Student: The target is a thioredoxin-related protein from Alphaproteobacteria.

Target sequence: MLRSFVLSAAMTVAFFSLAKAETVLLMAEERGCYWCARWTEEIGPIYPKTAVGKTAPLIRYNRRDETPDVLLTNSVRFTPTFILAHDGQEVGRIEGYPGEDFFWALLKSLFTDANIAIDETGKTNDS

Starting minibinder sequence: DEAFEEQWRQRFLILLQMRRNGPNVDRKLVKKLKREFDEFVRENMKDPDDEHREEKERLIREFNREYAEWLKELQ

Structure prediction before any mutation:
């Protein structure tokens, strides 16, 4: 009986310890945000299809609502603000939407700086 | 002129963020950022009698100073 309980606890801990690190991209927005609408039109349809988007799925939220369960380095002062989060902690952000070319360049740099690998196949097996 | 300051701030934040990402930046984007800023200035500084003109000019100088420092780092 005691050995069975110990094995169960150990497996639970090991399984939880082996849980894959989670990377997400938060998009803090607000009602009537012009640049949020531009991002949505220009990047929105393609983001989930990119290797970056599959590695860091988008989570949109209104900055006046409760922030997602992520420890932010600083408050959100601009909309849109994109926050790259890894294991529940902000590792970088893009404040504002600068247009497509700048957005992709800045986002790629955040991944590089945080040492977060992007699936090189151009698409990921992972959902 | 809240619109001017907001658009200026978005562009300035892009500059600072790109500069912090170091020498691996795509040099075509470095030039594009300045080109787009100059277009923004041209579009928004048409009125010589703008009561906010001095403040806008100070912001323009701030952007250009930061951009020039960035170019030095990229040499």

All structures and binding effects here are predictions, and none of these binders has been made or measured.

What happens with L to E at position 29 of the binder?

Tutor: L29, in helix 2, rests against the target's D101 and F102. The mutation is predicted to weaken binding greatly, and the mutant cannot be placed reliably on the target. Glutamate probably takes nonpolar cover away from F102 while bringing a negative charge close to D101. The starting design remains the parent, the best design so far, on which each new mutant is built.

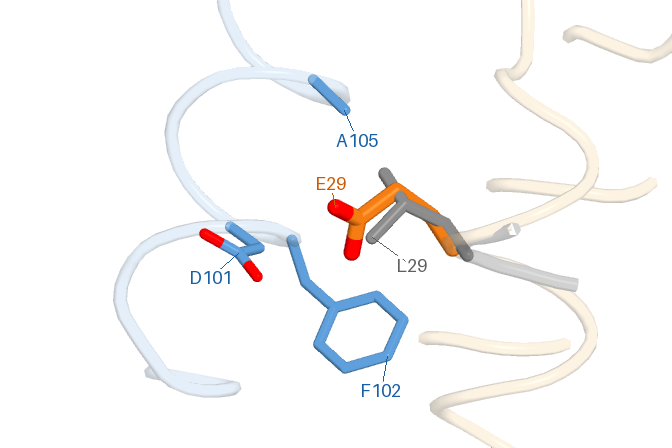
L to E at position 29, laid onto the parent's pose, with the old side chain gray, the new one orange and target residues D101, F102 and A105 blue. Each close-up shows one of several predicted models, with close polar atoms joined by dashes; the discussion ignores those that don't recur across predictions.

Student: What about E to N at position 36?

Tutor: E36, in helix 2, only grazes the target's F102. The modelled interaction gets weaker, and no dependable bound arrangement emerges. So faint a contact doesn't explain this, though the lost charge or asparagine's poorer fit to a helix might contribute.

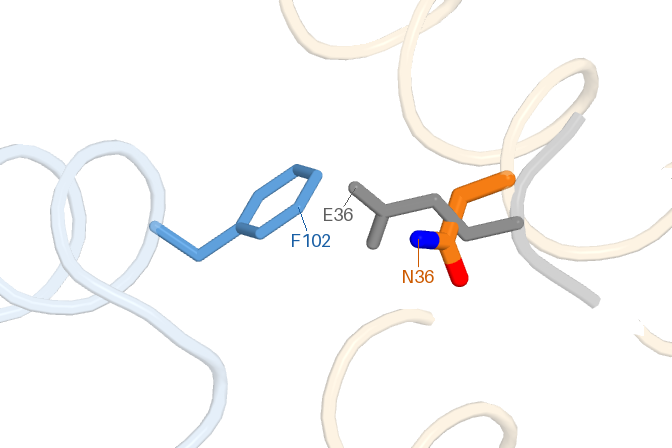
E to N at position 36, with the target's F102.

Student: Suppose a mutant combines L to I at position 13 with L to W at position 33.

Tutor: L13 in helix 1 lies against the target's F78, and L33 in helix 2 against its F102. Together the mutations are predicted to weaken binding, and the binder's placement becomes uncertain. Both new residues are hydrophobic, so shape may be the trouble: isoleucine branches near the backbone, and tryptophan is much bulkier. Either could be responsible.

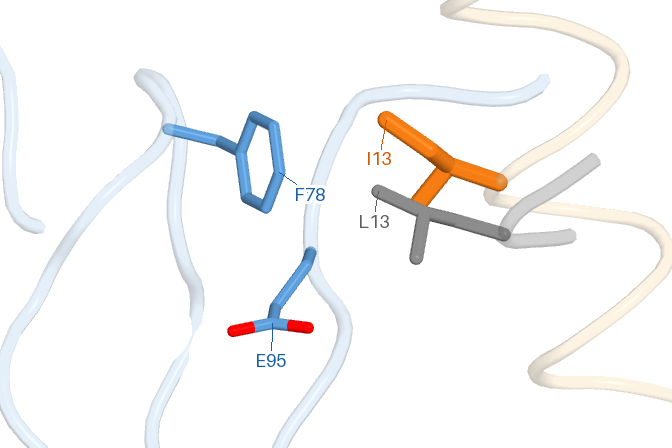
L to I at position 13, with the target's F78 and E95.

Student: And N to R at position 24?

Tutor: N24 sits in a binder loop and has no lasting contact with the target. This mutation is predicted to strengthen binding. R24 forms a salt bridge with the target's D113, and the binder's Q17 gains packing against the target's E95. Arginine's length and positive charge probably let it engage an acidic group beyond asparagine's reach. This mutant becomes the parent.

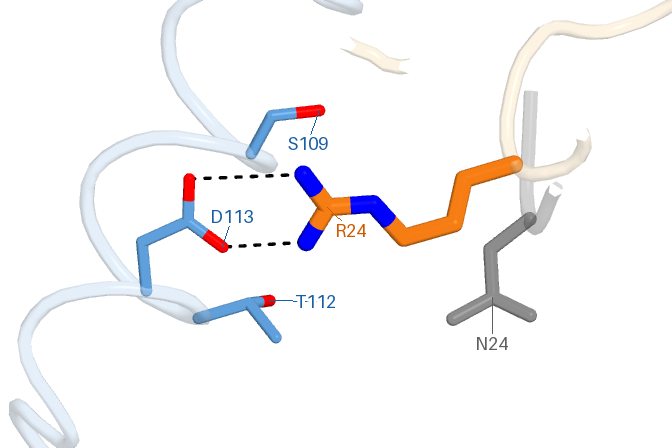
N to R at position 24, with the target's S109, T112 and D113.

Student: How does A to E at position 3 fare alongside I to A at position 14?

Tutor: Both are in helix 1, where A3 makes no regular target contact and I14 nestles against the target's P98 and F102. Predicted binding is about unchanged, so the parent stays. E3 remains unengaged, while A14 keeps P98 but loses F102. That loss seems tolerable, at least in this combination.

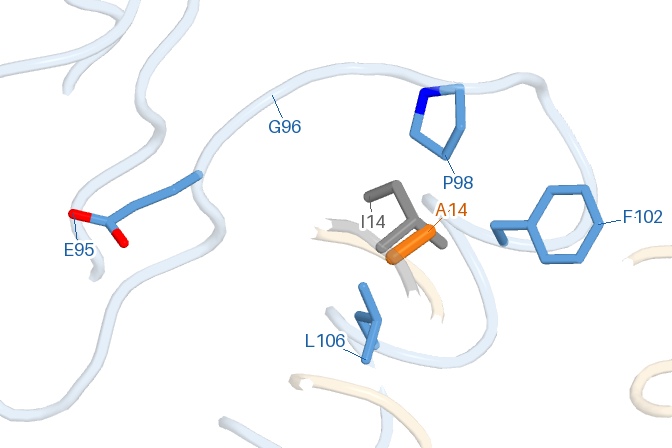
I to A at position 14, with target residues including P98, F102 and L106.

Student: What comes of R to M at position 24 with E to D at position 36?

Tutor: R24 pairs with the target's D113, and E36 brushes its F102. Here the modelled interaction gets weaker. M24 finds no steady partner, D36 still brushes F102, and the binder's K32 goes from a salt bridge with the target's D101 to simple packing. The lost charge pairs are a plausible cause, but the mutations' effects can't be separated.

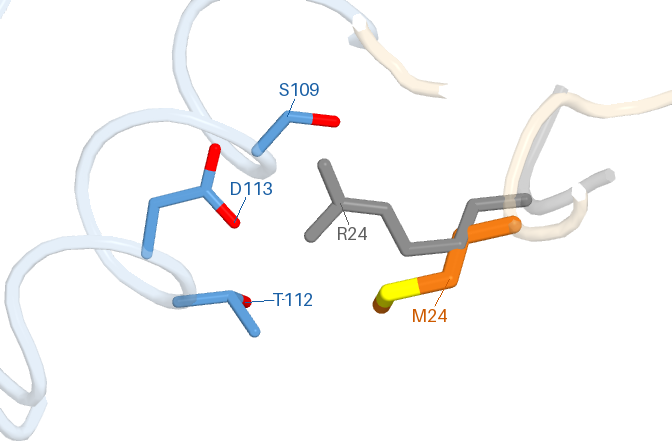
R to M at position 24, with the target's S109, T112 and D113.

Student: What does M to L at position 18 do?

Tutor: M18, in helix 1, presses against the target's F102 and L106. In this parent, leucine is predicted to weaken binding. L18 touches the same residues, so the contacts leave the result unexplained. A branched side chain may fit these particular surroundings less well than flexible methionine.

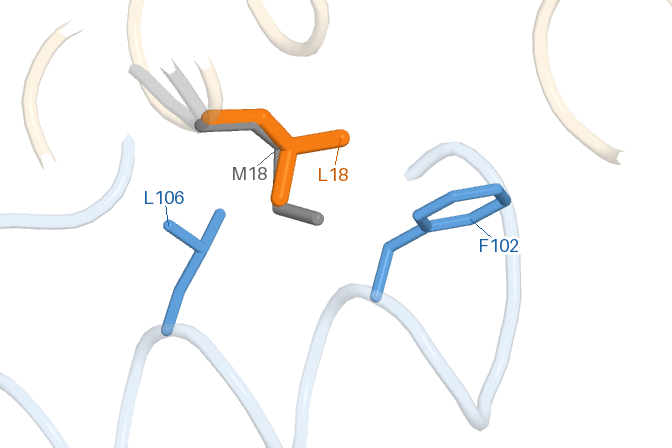
M to L at position 18, with the target's F102 and L106.

Student: How about L to F at position 13 plus L to A at position 29?

Tutor: In the parent, L13 meets the target's F78 and L29 its F102. The modelled interaction gets much weaker, with no trustworthy picture of the complex. Phenylalanine might crowd F78, and alanine might leave F102 uncovered. The latter would agree with the glutamate result at position 29, though this pair isolates neither effect.

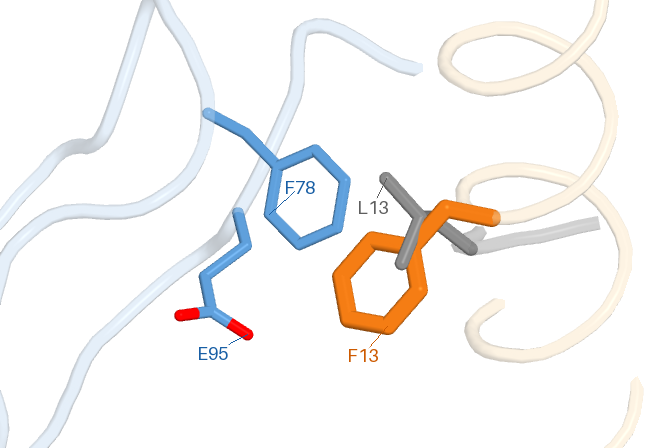
L to F at position 13, with the target's F78 and E95.

Student: What if the only mutation is R to Q at position 24?

Tutor: That replaces the loop arginine paired with the target's D113, and it is predicted to weaken binding. Q24 merely skims the target's T112 and D113, and the binder's Q10 loses its hydrogen bond to the backbone of the target's Y97. Glutamine is polar but neutral, so together with the asparagine and methionine results, this suggests that positive charge matters here.

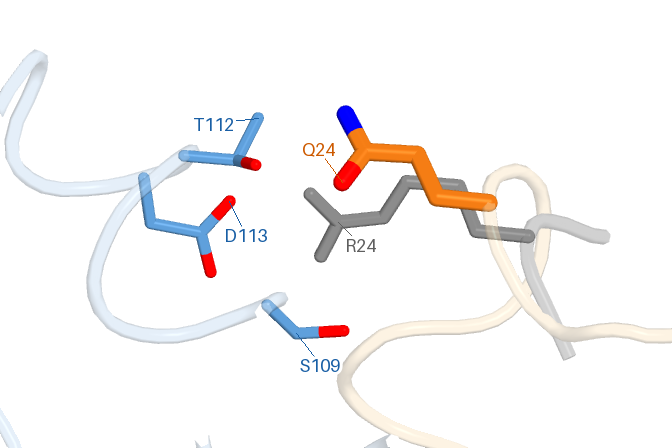
R to Q at position 24, with the target's S109, T112 and D113.

Student: And E to I at position 6?

Tutor: E6, early in helix 1, lightly touches the target's W35. With isoleucine, the modelled interaction gets weaker. I6 holds no steady contact, and the binder's Q10 loses its hydrogen bond to the target's Y97, although the binder's N21 gains packing on the target's S109. The helix may shift subtly, and being hydrophobic near a tryptophan apparently doesn't ensure packing against it.

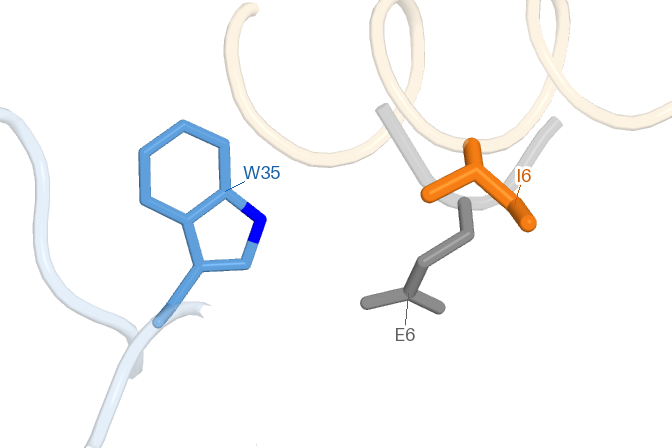
E to I at position 6, with the target's W35.

Student: What follows from N to M at position 21?

Tutor: N21, in helix 1, makes only glancing contact with the target's L106 and S109. The modelled interaction gets stronger. M21 settles against the target's A105, L106 and S109, and the binder's R24 adds a hydrogen bond to S109. A longer, flexible, nonpolar side chain probably covers this face of the target helix better than a short amide. This mutant, carrying M21 and R24, is now the parent.

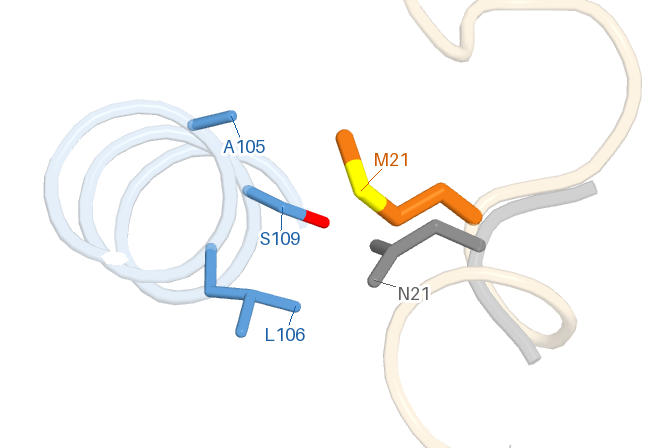
N to M at position 21, with the target's A105, L106 and S109.

Student: Consider Q to D at position 17 together with E to P at position 36.

Tutor: Q17, in helix 1, lies against the target's I94, E95 and L106 and hydrogen-bonds to the E95 backbone. E36 just reaches the target's P98 and F102. The pair is predicted to weaken binding sharply, leaving no reliable binding geometry. Aspartate may be too short for that hydrogen bond and be repelled by E95, while proline may distort helix 2. Their shares of the loss are unknown.

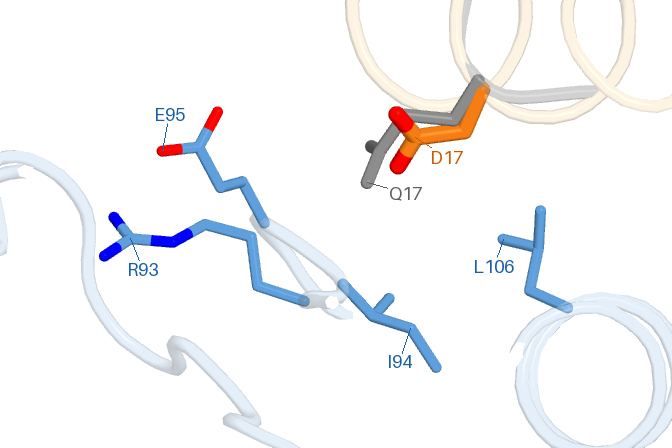
Q to D at position 17, laid onto the parent's pose, with the target's R93, I94, E95 and L106.

Student: What is the effect of R to L at position 9?

Tutor: R9, in helix 1, leans on the target's F78. The modelled interaction stays about the same, and the parent keeps arginine. L9 also lies against F78, which suggests that the contact depends on nonpolar carbons, available in both side chains, more than on charge.

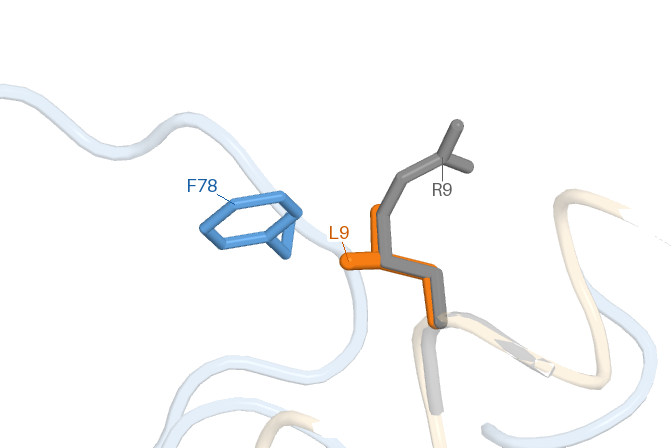
R to L at position 9, with the target's F78.

Student: And M to A at position 18?

Tutor: M18 covers the target's F102 and L106. Alanine is predicted to weaken binding greatly. A18 keeps only F102, the binder's I14 loses both F102 and L106, and its Q10 loses the hydrogen bond to the target's Y97. The binder's V25 gains contact with F102, apparently without making up the difference. Bulk at position 18 seems to help seat its neighbours too.

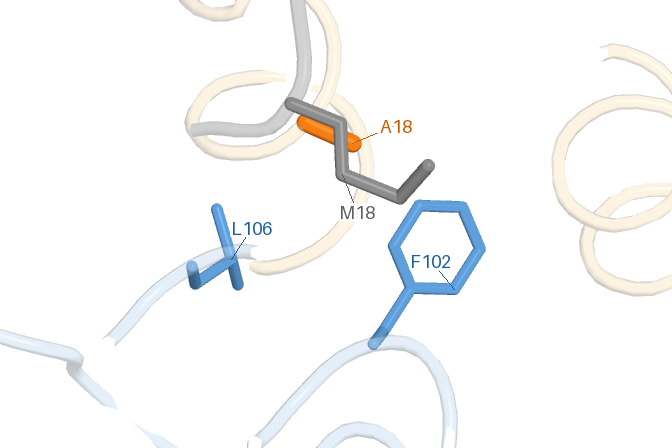
M to A at position 18, with the target's F102 and L106.

Student: How does a mutant do with Q to R at position 10 and L to N at position 29?

Tutor: Q10, in helix 1, rests on the target's W35 and hydrogen-bonds to the backbone of its T79 and Y97. L29 sits against the target's D101 and F102. The modelled interaction gets far weaker, and where the binder sits is unclear. Arginine cannot reproduce glutamine's combination of hydrogen-bond donor and acceptor, and asparagine offers an aromatic ring little nonpolar surface. Either or both could account for it.

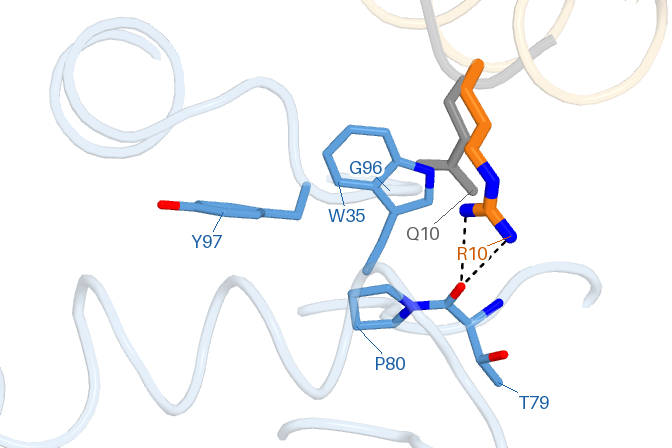
Q to R at position 10, with target residues including W35, T79 and Y97.

Student: What about M to I at position 18?

Tutor: Again the parent's methionine touches the target's F102 and L106. This mutation is predicted to weaken binding. I18 retains those contacts, but the binder's R9 comes off the target's F78, and its Q10 loses both the packing on the target's W35 and the hydrogen bond to T79. Branching next to the backbone may alter how helix 1 lies, with effects several turns away.

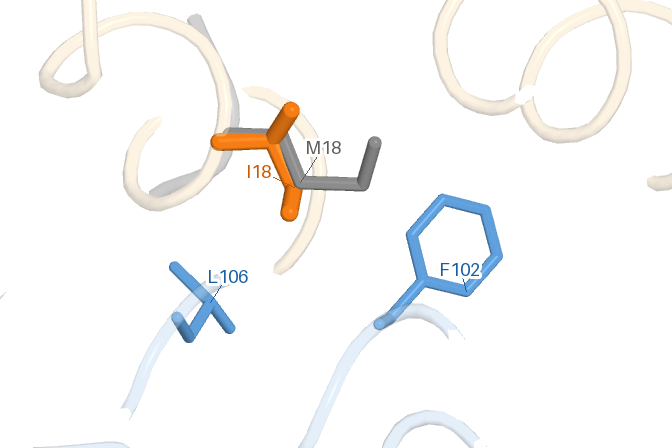
M to I at position 18, with the target's F102 and L106.

Student: And Q to E at position 7 combined with M to L at position 18?

Tutor: Q7, in helix 1, has no persistent target contact, while M18 meets the target's F102 and L106. The modelled interaction gets much stronger, and this mutant becomes the parent. E7 lies against the target's W35, perhaps through the nonpolar part of its side chain, and L18 keeps F102 and L106. Leucine alone is unfavorable in the earlier parent, so it is tempting to credit E7. However, that parent also lacks M21, which could change how leucine fits, and no mutant isolates E7.

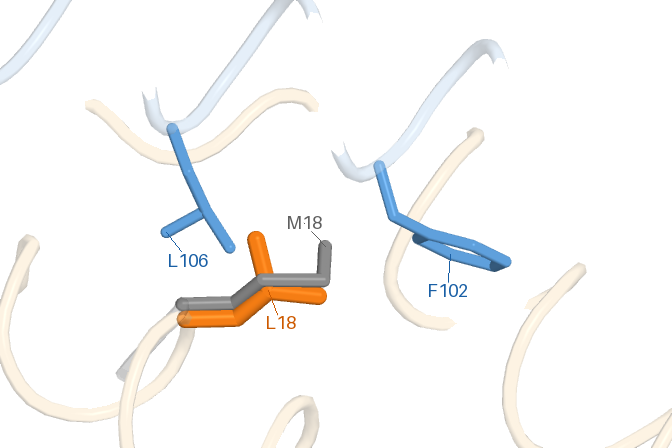
M to L at position 18, with the target's F102 and L106.

Student: Which design ranks highest overall?

Tutor: That one, with predicted binding far stronger than the start's. It carries Q to E at position 7, M to L at position 18, N to M at position 21 and N to R at position 24.

Its sequence is: DEAFEEEWRQRFLILLQLRRMGPRVDRKLVKKLKREFDEFVRENMKDPDDEHREEKERLIREFNREYAEWLKELQ

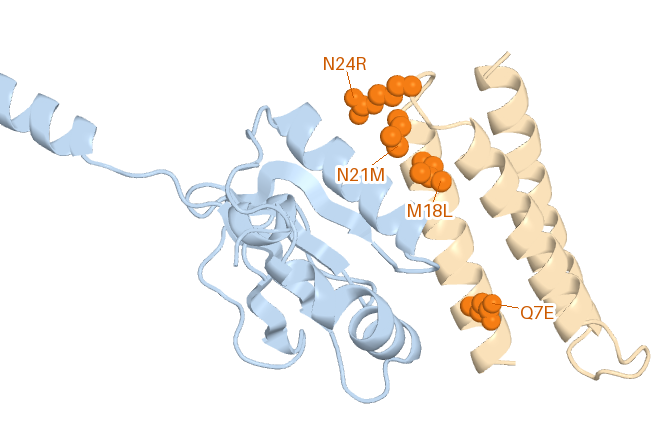
The whole final complex, with the target pale blue, the binder pale orange and side chains that differ from the start as orange spheres.

Student: So what does this target want from a binder?

Tutor: The predictions favor nonpolar cover for the target's F102 and nearby L106, supplied by binder positions 14, 18, 29 and 33. That means leucine at 29 and, less certainly, 33, with methionine or leucine at 18 depending on the surrounding sequence. Position 14 appears more forgiving. Methionine at 21 extends the packing to the target's S109, while L13 and either arginine or leucine at 9 cover the target's F78.

Around that patch, they favor glutamines at binder positions 10 and 17 for hydrogen bonds to the target's backbone, and the positive R24 and K32 opposite the target's D113 and D101. E7, against the target's W35, is favored in combination with L18.

They disfavor a negative charge at binder position 29, alanine or isoleucine at 18, and neutral residues at 24. Small or polar residues at 29, arginine at 10, aspartate at 17 and proline at 36 also look risky, though that evidence comes from paired mutations. Finally, they favor keeping the binder's E6 and E36, even though both scarcely reach the target.